# Minibinder swaps against a CheW-like domain

The target is a CheW-like domain-containing protein.

Target sequence: MDKDVMQKKDFVELLGFRLGGQDYAIRIESVREVADLMERTRVPFSPHGFLGVMSLKGEVIPLIDLRSLFGFPDEINGTERVIVVKTDGEAVGFLVDNVTGIYPVSEDSINPLKGTKYVNGELKFDGSIVRLLDHNAVLENFFKSTREISRK

Starting binder: MTLKEFLEEKKDEFPDEFKEAVEELIKVLDKMGEKANPKSIEKLERFLQYFLETFVDKIEEEEENQ

Backbone model:
């Protein structure tokens, strides 16, 4: 018995953003919202890449500066955006230089990358190389460090 | 004992140059405790405790090298 299932190339929607003049993207289903950088509270003694915390709708949102993590200039100049990502139980904000839009791509156009820090794929879009953020790797690397310390 | 209680009990044991940072940490915990749900505060406290412990370890290492 044939099901009338539309035969669809696997398309995914990406949220595009920039770090240091380079193009990146994240799968849109991982994104809760895009927000402005609001008043943040700096945290003393924090590691490199941890920008502080902000309050968003009753949640403490830790802010990770992706520019800092990737080794780009990370001065805050008021044009930045925060990509709030979904996690199990709480949200985390990634600070980026700007958001470039949402666009569909074929899953086949994404070339997997292994052994690359914080990036698990790349594709060519509109003549540019776009690197696909592995947001779970960013989170696990950050949280893995805090778990290793808790036993001491 | 909560992280805030620990910091308030021990703040005078920190070197003078870091006492303002410890007080700012206490203020962060107070400010966020008024605005956020308990699960978020619990995670914040784990981050802050880890950051502080790393700082203390560095101070102790420097004293041994003197």
């Amino acid at each position: 018995m044939d099901k009338d299932v539309m035969q669809k190339k696997d398309f995914v929607e990406l949220l595009g953003f920039r770090l240091g003049g380079q193009d990146y993207a994240i799968r849109i289903e991982s994104v809760r919202e895009v927000a402005d950088l609001m008043e943040r509270t700096r945290v003393p003694f924090s590691p490199h890449g941890f920008l502080g915390v902000m309050s968003l709708k009753g949640e403490v949102i830790p802010l990770i500066d992706l520019r800092s993590l990737f080794g780009f200039p990370d001065e805050i100049n008021g044009t930045e955006r925060v990509i709030v990502v979904k996690t199990d139980g709480e949200a985390v904000g990634f600070l980026v230089d700007n958001v470039t839009g949402i666009y569909p791509v074929s899953e086949d156009s994404i070339n997997p990358l292994k052994g690359t820090k914080y990036v698990n794929g790349e594709l060519k879009f509109d003549g540019s190389i776009v690197r696909l953020l592995d947001h779970n790797a960013v989170l696990e690397n950050f949280f893995k460090s805090t778990r290793e310390i808790s036993r001491k | 004992m909560t992280l805030k209680e620990f910091l308030e009990e021990k703040k005078d044991e920190f070197p003078d140059e870091f006492k303002e940072a410890v007080e700012e940490l206490i203020k962060v915990l107070d400010k966020m405790g008024e605005k956020a749900n308990p699960k978020s505060i619990e995670k914040l406290e784990r981050f802050l405790q880890y950051f502080l412990e790393t700082f203390v370890d560095k101070i102790e290492e420097e004293e041994e090298n003197q």

Every structure and outcome here comes from computer prediction, and none from an experiment.

## 1. K43->R + F47->I + Y50->K

On binder helix 3, K43 rests against target E90, F47 against P62 and F143, and Y50 against S145, T146 and I149. The modelled interaction gets much stronger, and this mutant becomes the running best.

R43 forms a salt bridge with target E90, hydrogen-bonds to the A91 backbone and reaches P62. Binder R46 also pairs with E90. I47 keeps its predecessor's partners, while K50 only grazes T146. The new charge pairing probably helps, though no swap is tested alone.

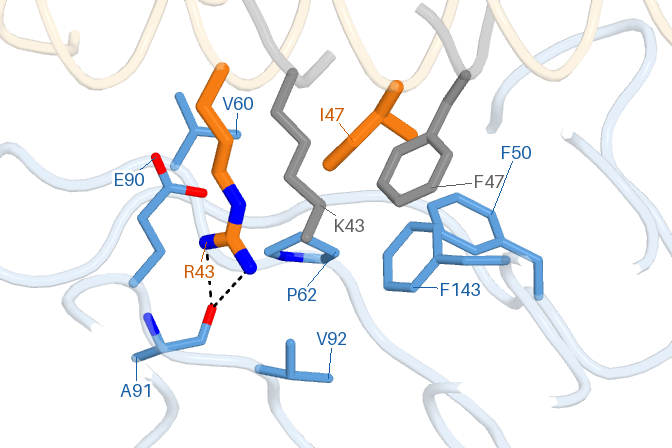
K43->R and F47->I near target P62, E90, A91 and F143, with old side chains gray, new ones orange and target residues blue. The close-ups each come from a single predicted structure, whose polar contacts are dashed; the description keeps to bonds found in a majority of the models.

## 2. L25->N + S40->I + D57->Q

Binder L25, on helix 2, lies against target P44 and F45. On helix 3, S40 hydrogen-bonds to the target's V60 backbone and D57 pairs with R151. Predicted affinity is far lower.

The mutant has no reliable placement. Each swap could remove something useful: a hydrophobic contact, a hydroxyl or a charge.

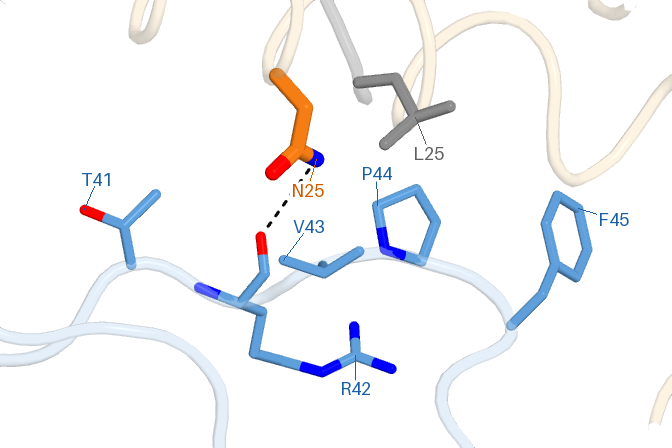
L25->N beside target P44 and F45.

## 3. V28->L + F51->Y

Binder V28 (helix 2) touches target T41, and F51 (helix 3) sits against the loop residues S46, P47 and F50. Computed binding goes down.

Both keep their partners, and Y51 adds a hydrogen bond to the target's F142 backbone, but binder M32 loses target V53. The extra bulk may shift the helices.

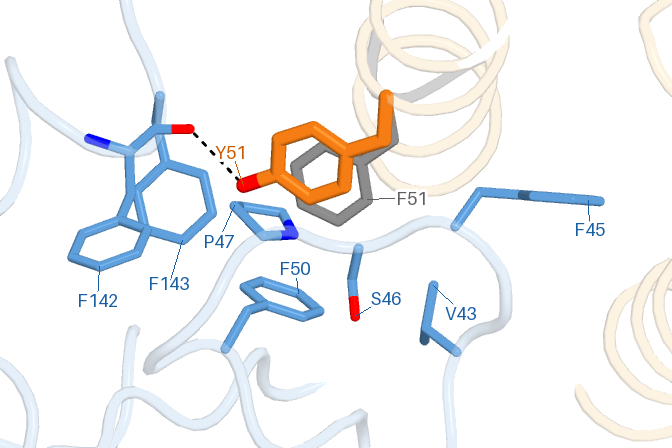
F51->Y among target S46, P47, F50 and F142.

## 4. R46->S + D57->E

These helix 3 residues form salt bridges, R46 with target E90 and D57 with target R151. The predicted effect is strongly negative.

No dependable binding mode emerges. Glutamate preserves the charge at 57, so losing the arginine is the likelier cause, although acid length may also matter.

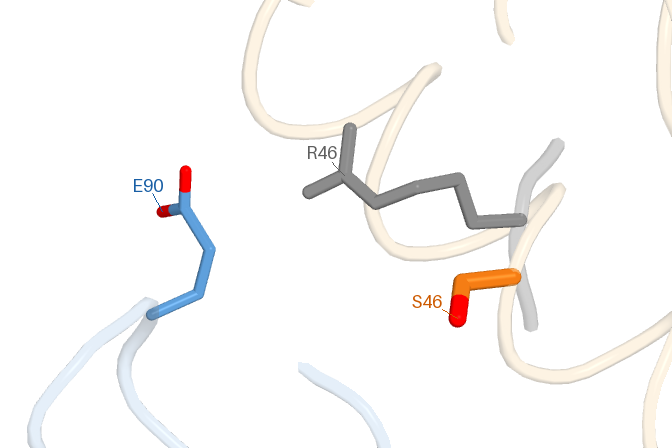
R46->S near target E90.

## 5. A36->R + K50->L

Binder A36, in the loop before helix 3, brushes target G58, E59 and V60, and K50 skims T146. Computed binding goes down sharply.

L50 settles against T146, while R36 finds no lasting partner. Binder K31 loses target E39 and T41, and binder M32 loses V53, suggesting that helix 2 is displaced.

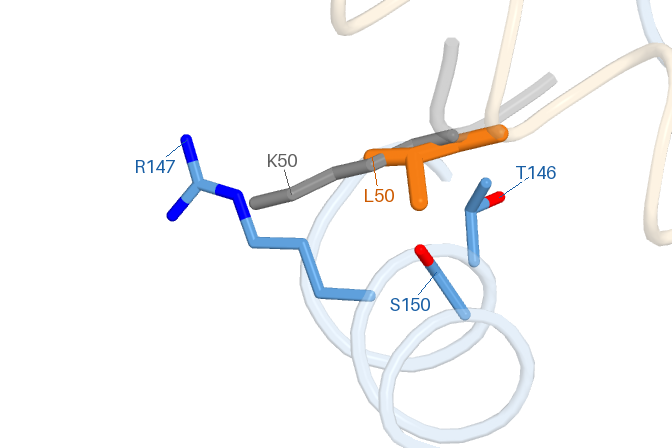
K50->L beside target T146, R147 and S150.

## 6. R46->F + F51->I

Binder R46 pairs with target E90, and F51 leans on target S46, P47 and F50. The modelled interaction gets much weaker.

The complex cannot be placed with confidence. Phenylalanine offers E90 no charge, and isoleucine probably covers the loop less well than a flat ring.

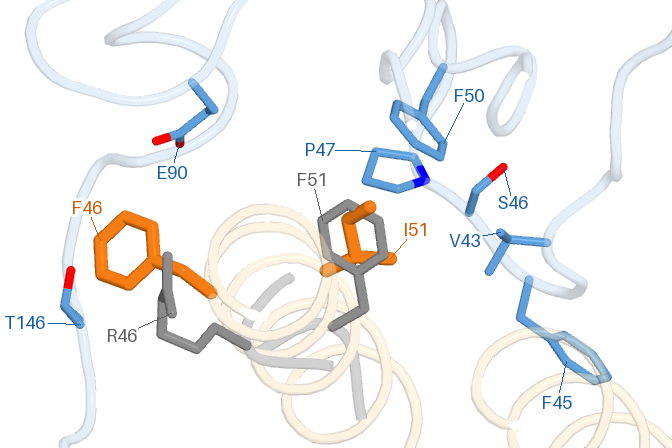
F51->I and R46->F near target P47, F50 and E90.

## 7. R46->H + F51->W

The starting contacts are again binder R46 with target E90 and binder F51 with the target loop around P47. Predicted affinity is lower.

H46, shorter and mostly neutral, has no stable partner. W51 keeps the loop contacts and hydrogen-bonds to the target's F142 backbone. Binder A21 gains target P44, but I47 loses P62. The missing salt bridge and larger ring may both contribute.

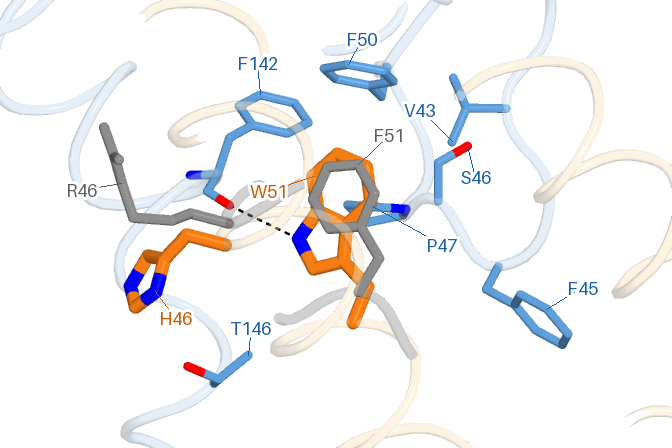
F51->W and R46->H near target P47, F50 and F142.

## 8. I47->M + T54->K

On binder helix 3, I47 meets target P62 and F143, while T54 has no persistent contact. The predicted effect is negative.

M47 also reaches target F50, and K54 stays free. Binder R43 trades its hydrogen bond to the A91 backbone for one to G89, and binder E53 gains S145 and R147. These contacts do not readily explain the decline.

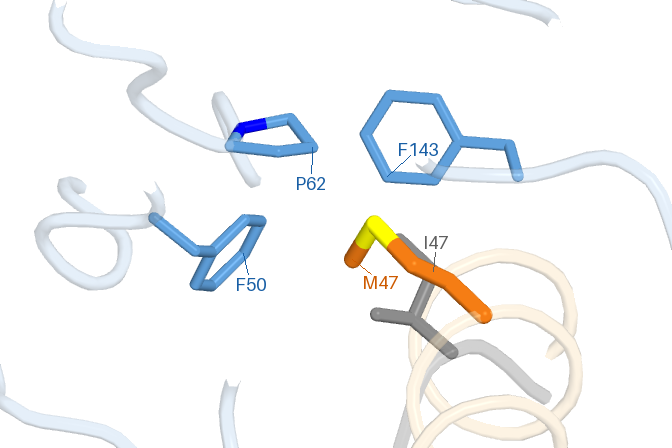
I47->M among target F50, P62 and F143.

## 9. A21->V + N37->Q

Binder A21 (helix 2) touches target F45. Loop residue N37 hydrogen-bonds to the target's G58 backbone through both its backbone and its side chain. Computed binding goes down.

V21 adds target P44, but Q37 keeps only the backbone bond, perhaps because glutamine is too long. Binder V22 also loses F45, and K31 its hydrogen bond to T41.

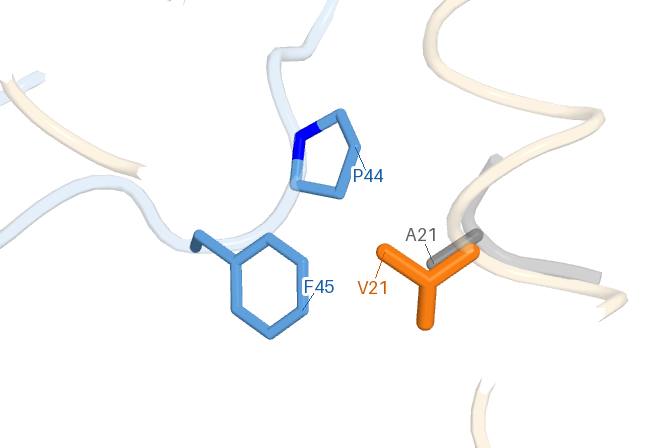
A21->V beside target P44 and F45.

## 10. V22->L + F55->K

Binder V22 (helix 2) and F55 (helix 3) both flank target F45. Predicted affinity is higher, so the running best takes on both swaps.

L22 and K55 still touch F45, so the contacts leave the gain unexplained. Leucine's greater preference for helices may help, and lysine can lay its hydrocarbon stem on the ring while its charge faces water.

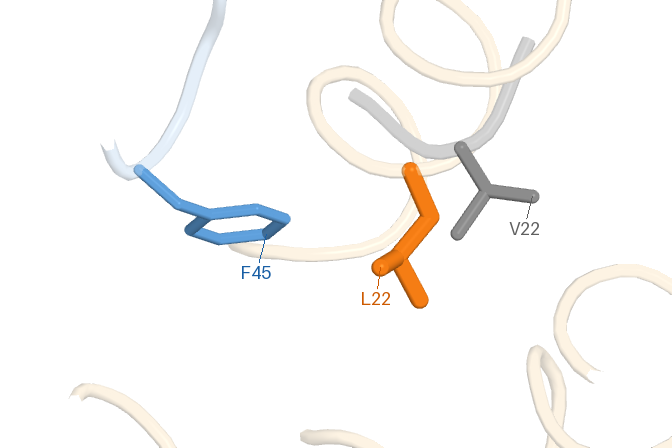
V22->L beside target F45.

## 11. E9->K + L52->A

Binder E9, on helix 1, makes no regular target contact, and L52, on helix 3, presses on target F45. The predicted effect is negative and large.

K9 stays free and A52 still touches F45. However, binder A21 and L25 lose that ring and K31 loses target E39, despite new contacts from binder F14, L22 and L44. Shrinking the leucine plausibly rearranges the packing around F45.

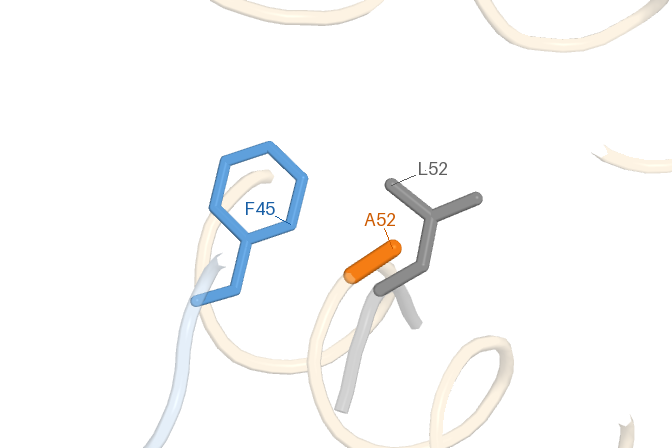
L52->A beside target F45.

## 12. G33->K + L48->M

Binder G33 (helix 2) has no consistent partner, and L48 (helix 3) contacts target V43. The modelled interaction gets stronger, making this mutant the running best.

M48 keeps V43, K33 stays off the target, and binder L25 loses F45. The contacts show no clear cause, though replacing glycine could steady the helix and flexible methionine might fit better.

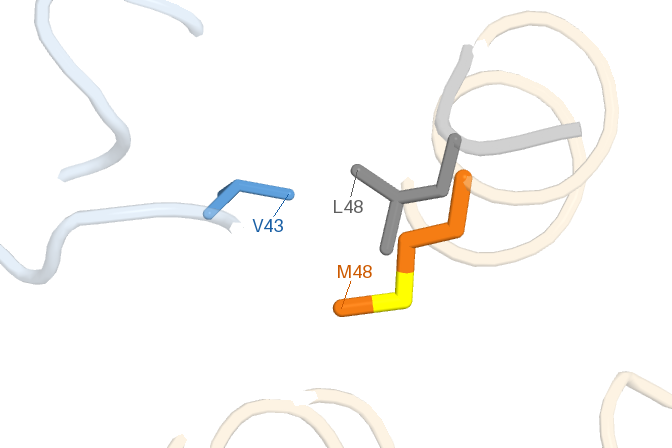
L48->M beside target V43.

## 13. L22->P + K31->L

On binder helix 2, L22 touches target F45, while K31 pairs with E39 and hydrogen-bonds to T41. Computed binding goes down.

P22 leaves F45, L31 merely brushes T41, and neighboring contacts reshuffle. Proline tends to distort helices and leucine cannot make lysine's polar bonds, so either could be responsible.

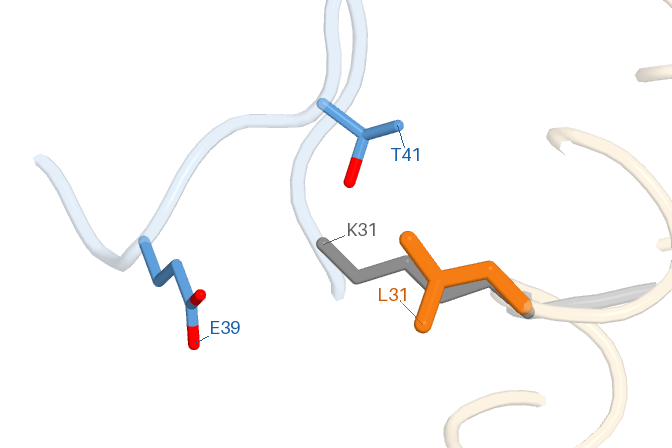
K31->L near target E39 and T41.

## 14. A21->D + V56->L

Binder A21 borders target F45, and V56, on helix 3, has no sustained target contact. The predicted effect is positive, and both swaps join the running best.

D21 still touches F45, and L56 stays clear of the target. With no new contact to explain the gain, better helix formation by leucine is one possibility.

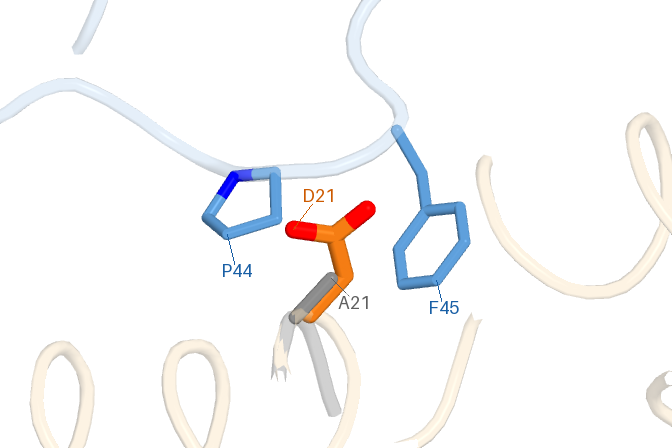
A21->D beside target P44 and F45.

## 15. F18->H + E34->K

On binder helix 2, F18 lies against target F45 and E34 has no settled partner. Predicted affinity is essentially unchanged, and the running best stands.

H18 keeps the F45 contact and K34 gains none. Position 18 appears to tolerate a more polar ring.

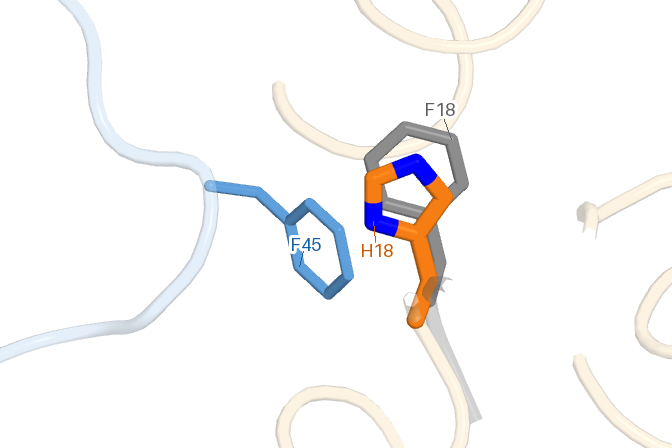
F18->H beside target F45.

## 16. S40->T + L56->E

Binder S40 nestles against target E59 and V60, hydrogen-bonding to the V60 backbone, while L56 lacks a regular partner. Computed binding goes down steeply.

The mutant's position on the target is uncertain. Threonine keeps a hydroxyl but branches like the isoleucine in mutant 2, so this spot may be too tight for either. E56 could also be at fault.

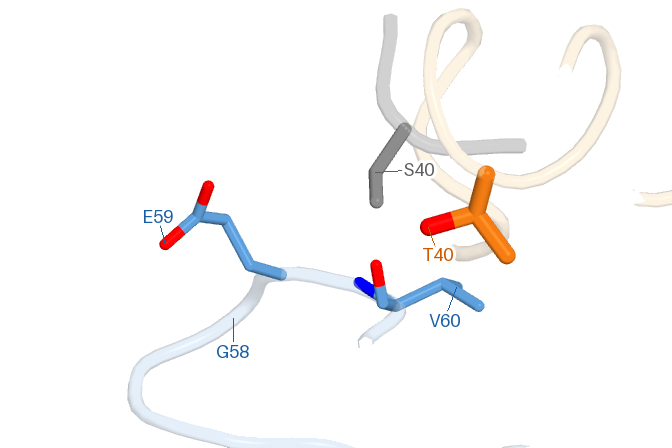
S40->T near target G58, E59 and V60, overlaid on the earlier design's pose.

## 17. R46->H + F51->Y

Binder R46 pairs with target E90, and F51 now spans target V43, F45, S46, P47 and F50. Predicted affinity is much lower.

No trustworthy arrangement is found. Each swap has already appeared in a mutant predicted to be weaker, and the costs of lost charge and an added hydroxyl may combine.

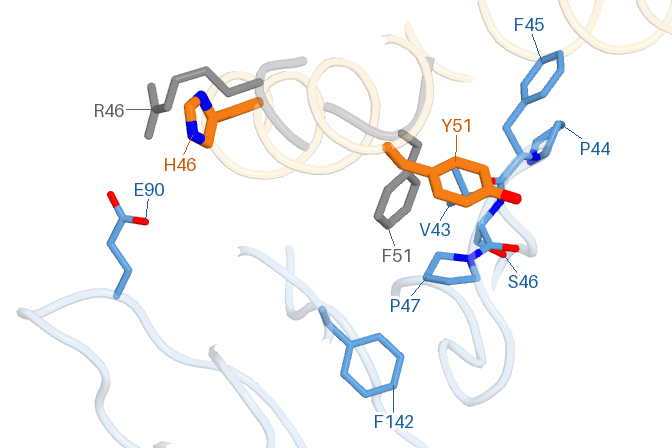
F51->Y and R46->H near target F45, P47 and E90, overlaid on the earlier design's pose.

## 18. F18->H + M32->F + K39->R

On binder helix 2, F18 touches target F45 and M32 covers V53, S55 and V60. Binder K39, on helix 3, has no firm contact. Computed binding holds about level, so the swaps are not kept.

H18 retains F45, F32 exchanges S55 for T41, and R39 grazes E90. Binder D21 gains target P44 and K50 gains F142, but K35 loses E39 and S55. Gains and losses may cancel.

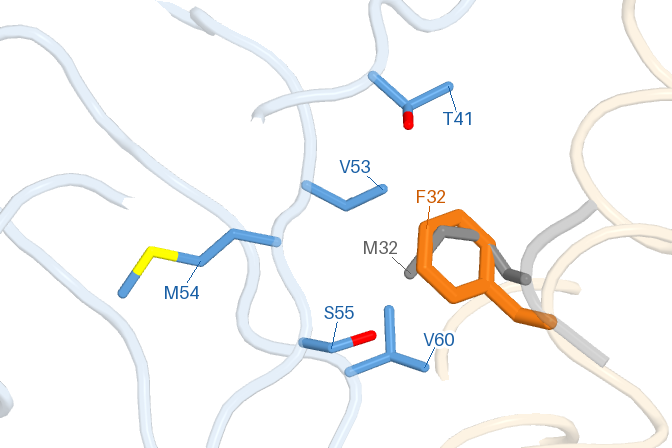
M32->F among target T41, V53, S55 and V60.

## 19. F51->Y + L52->D

Binder F51 lies along the target loop from V43 to F50, and L52 abuts target F45. The modelled interaction gets far weaker.

The prediction yields no convincing pose. Aspartate would put a charge into hydrophobic packing, probably compounding any cost of the tyrosine.

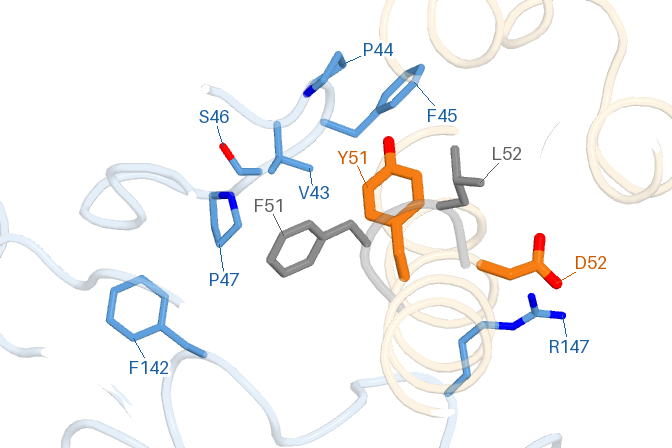
F51->Y and L52->D near target V43, F45 and P47, overlaid on the earlier design's pose.

## What the target wants

The best design overall is mutant 14, which carries K43->R + F47->I + Y50->K + V22->L + F55->K + G33->K + L48->M + A21->D + V56->L. Its interface is confidently modelled, and its predicted affinity is far higher than the starting binder's.

Final binder: MTLKEFLEEKKDEFPDEFKEDLEELIKVLDKMKEKANPKSIERLERIMQKFLETKLDKIEEEEENQ

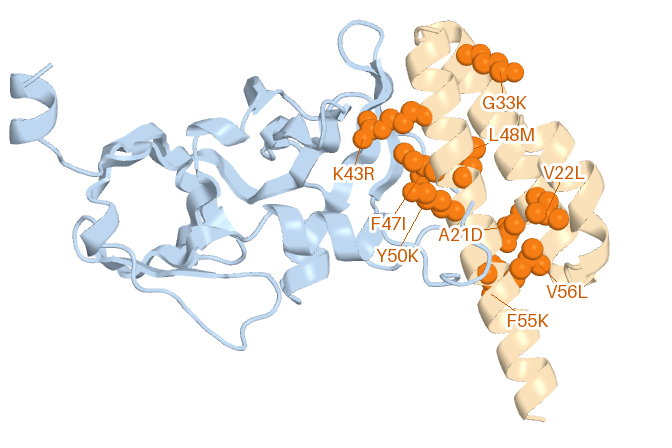
The final complex, with the target pale blue, the binder pale orange and side chains that differ from the start as orange spheres.

The predictions favor hydrophobic cover for the target loop around F45, from binder L22, L25, M48, F51 and L52. Nearby positions 18, 21 and 55 accept polar or charged side chains. Binder I47 suits target P62 and F143, and methionine or phenylalanine at 32 covers V53 and V60.

Around this packing, the predictions favor binder arginines at 43 and 46 for target E90, and lysines at 31 and 35 for E39. A short N37 and a small S40 bond to the target backbone at G58 and V60.

They disfavor mutants that replace binder R46, F51 or D57, shrink or charge L52, put a branched residue at 40, or bring proline into helix 2. Extra contacts alone do not ensure stronger predicted binding. Because every mutant combines swaps, these preferences for individual positions remain inferences.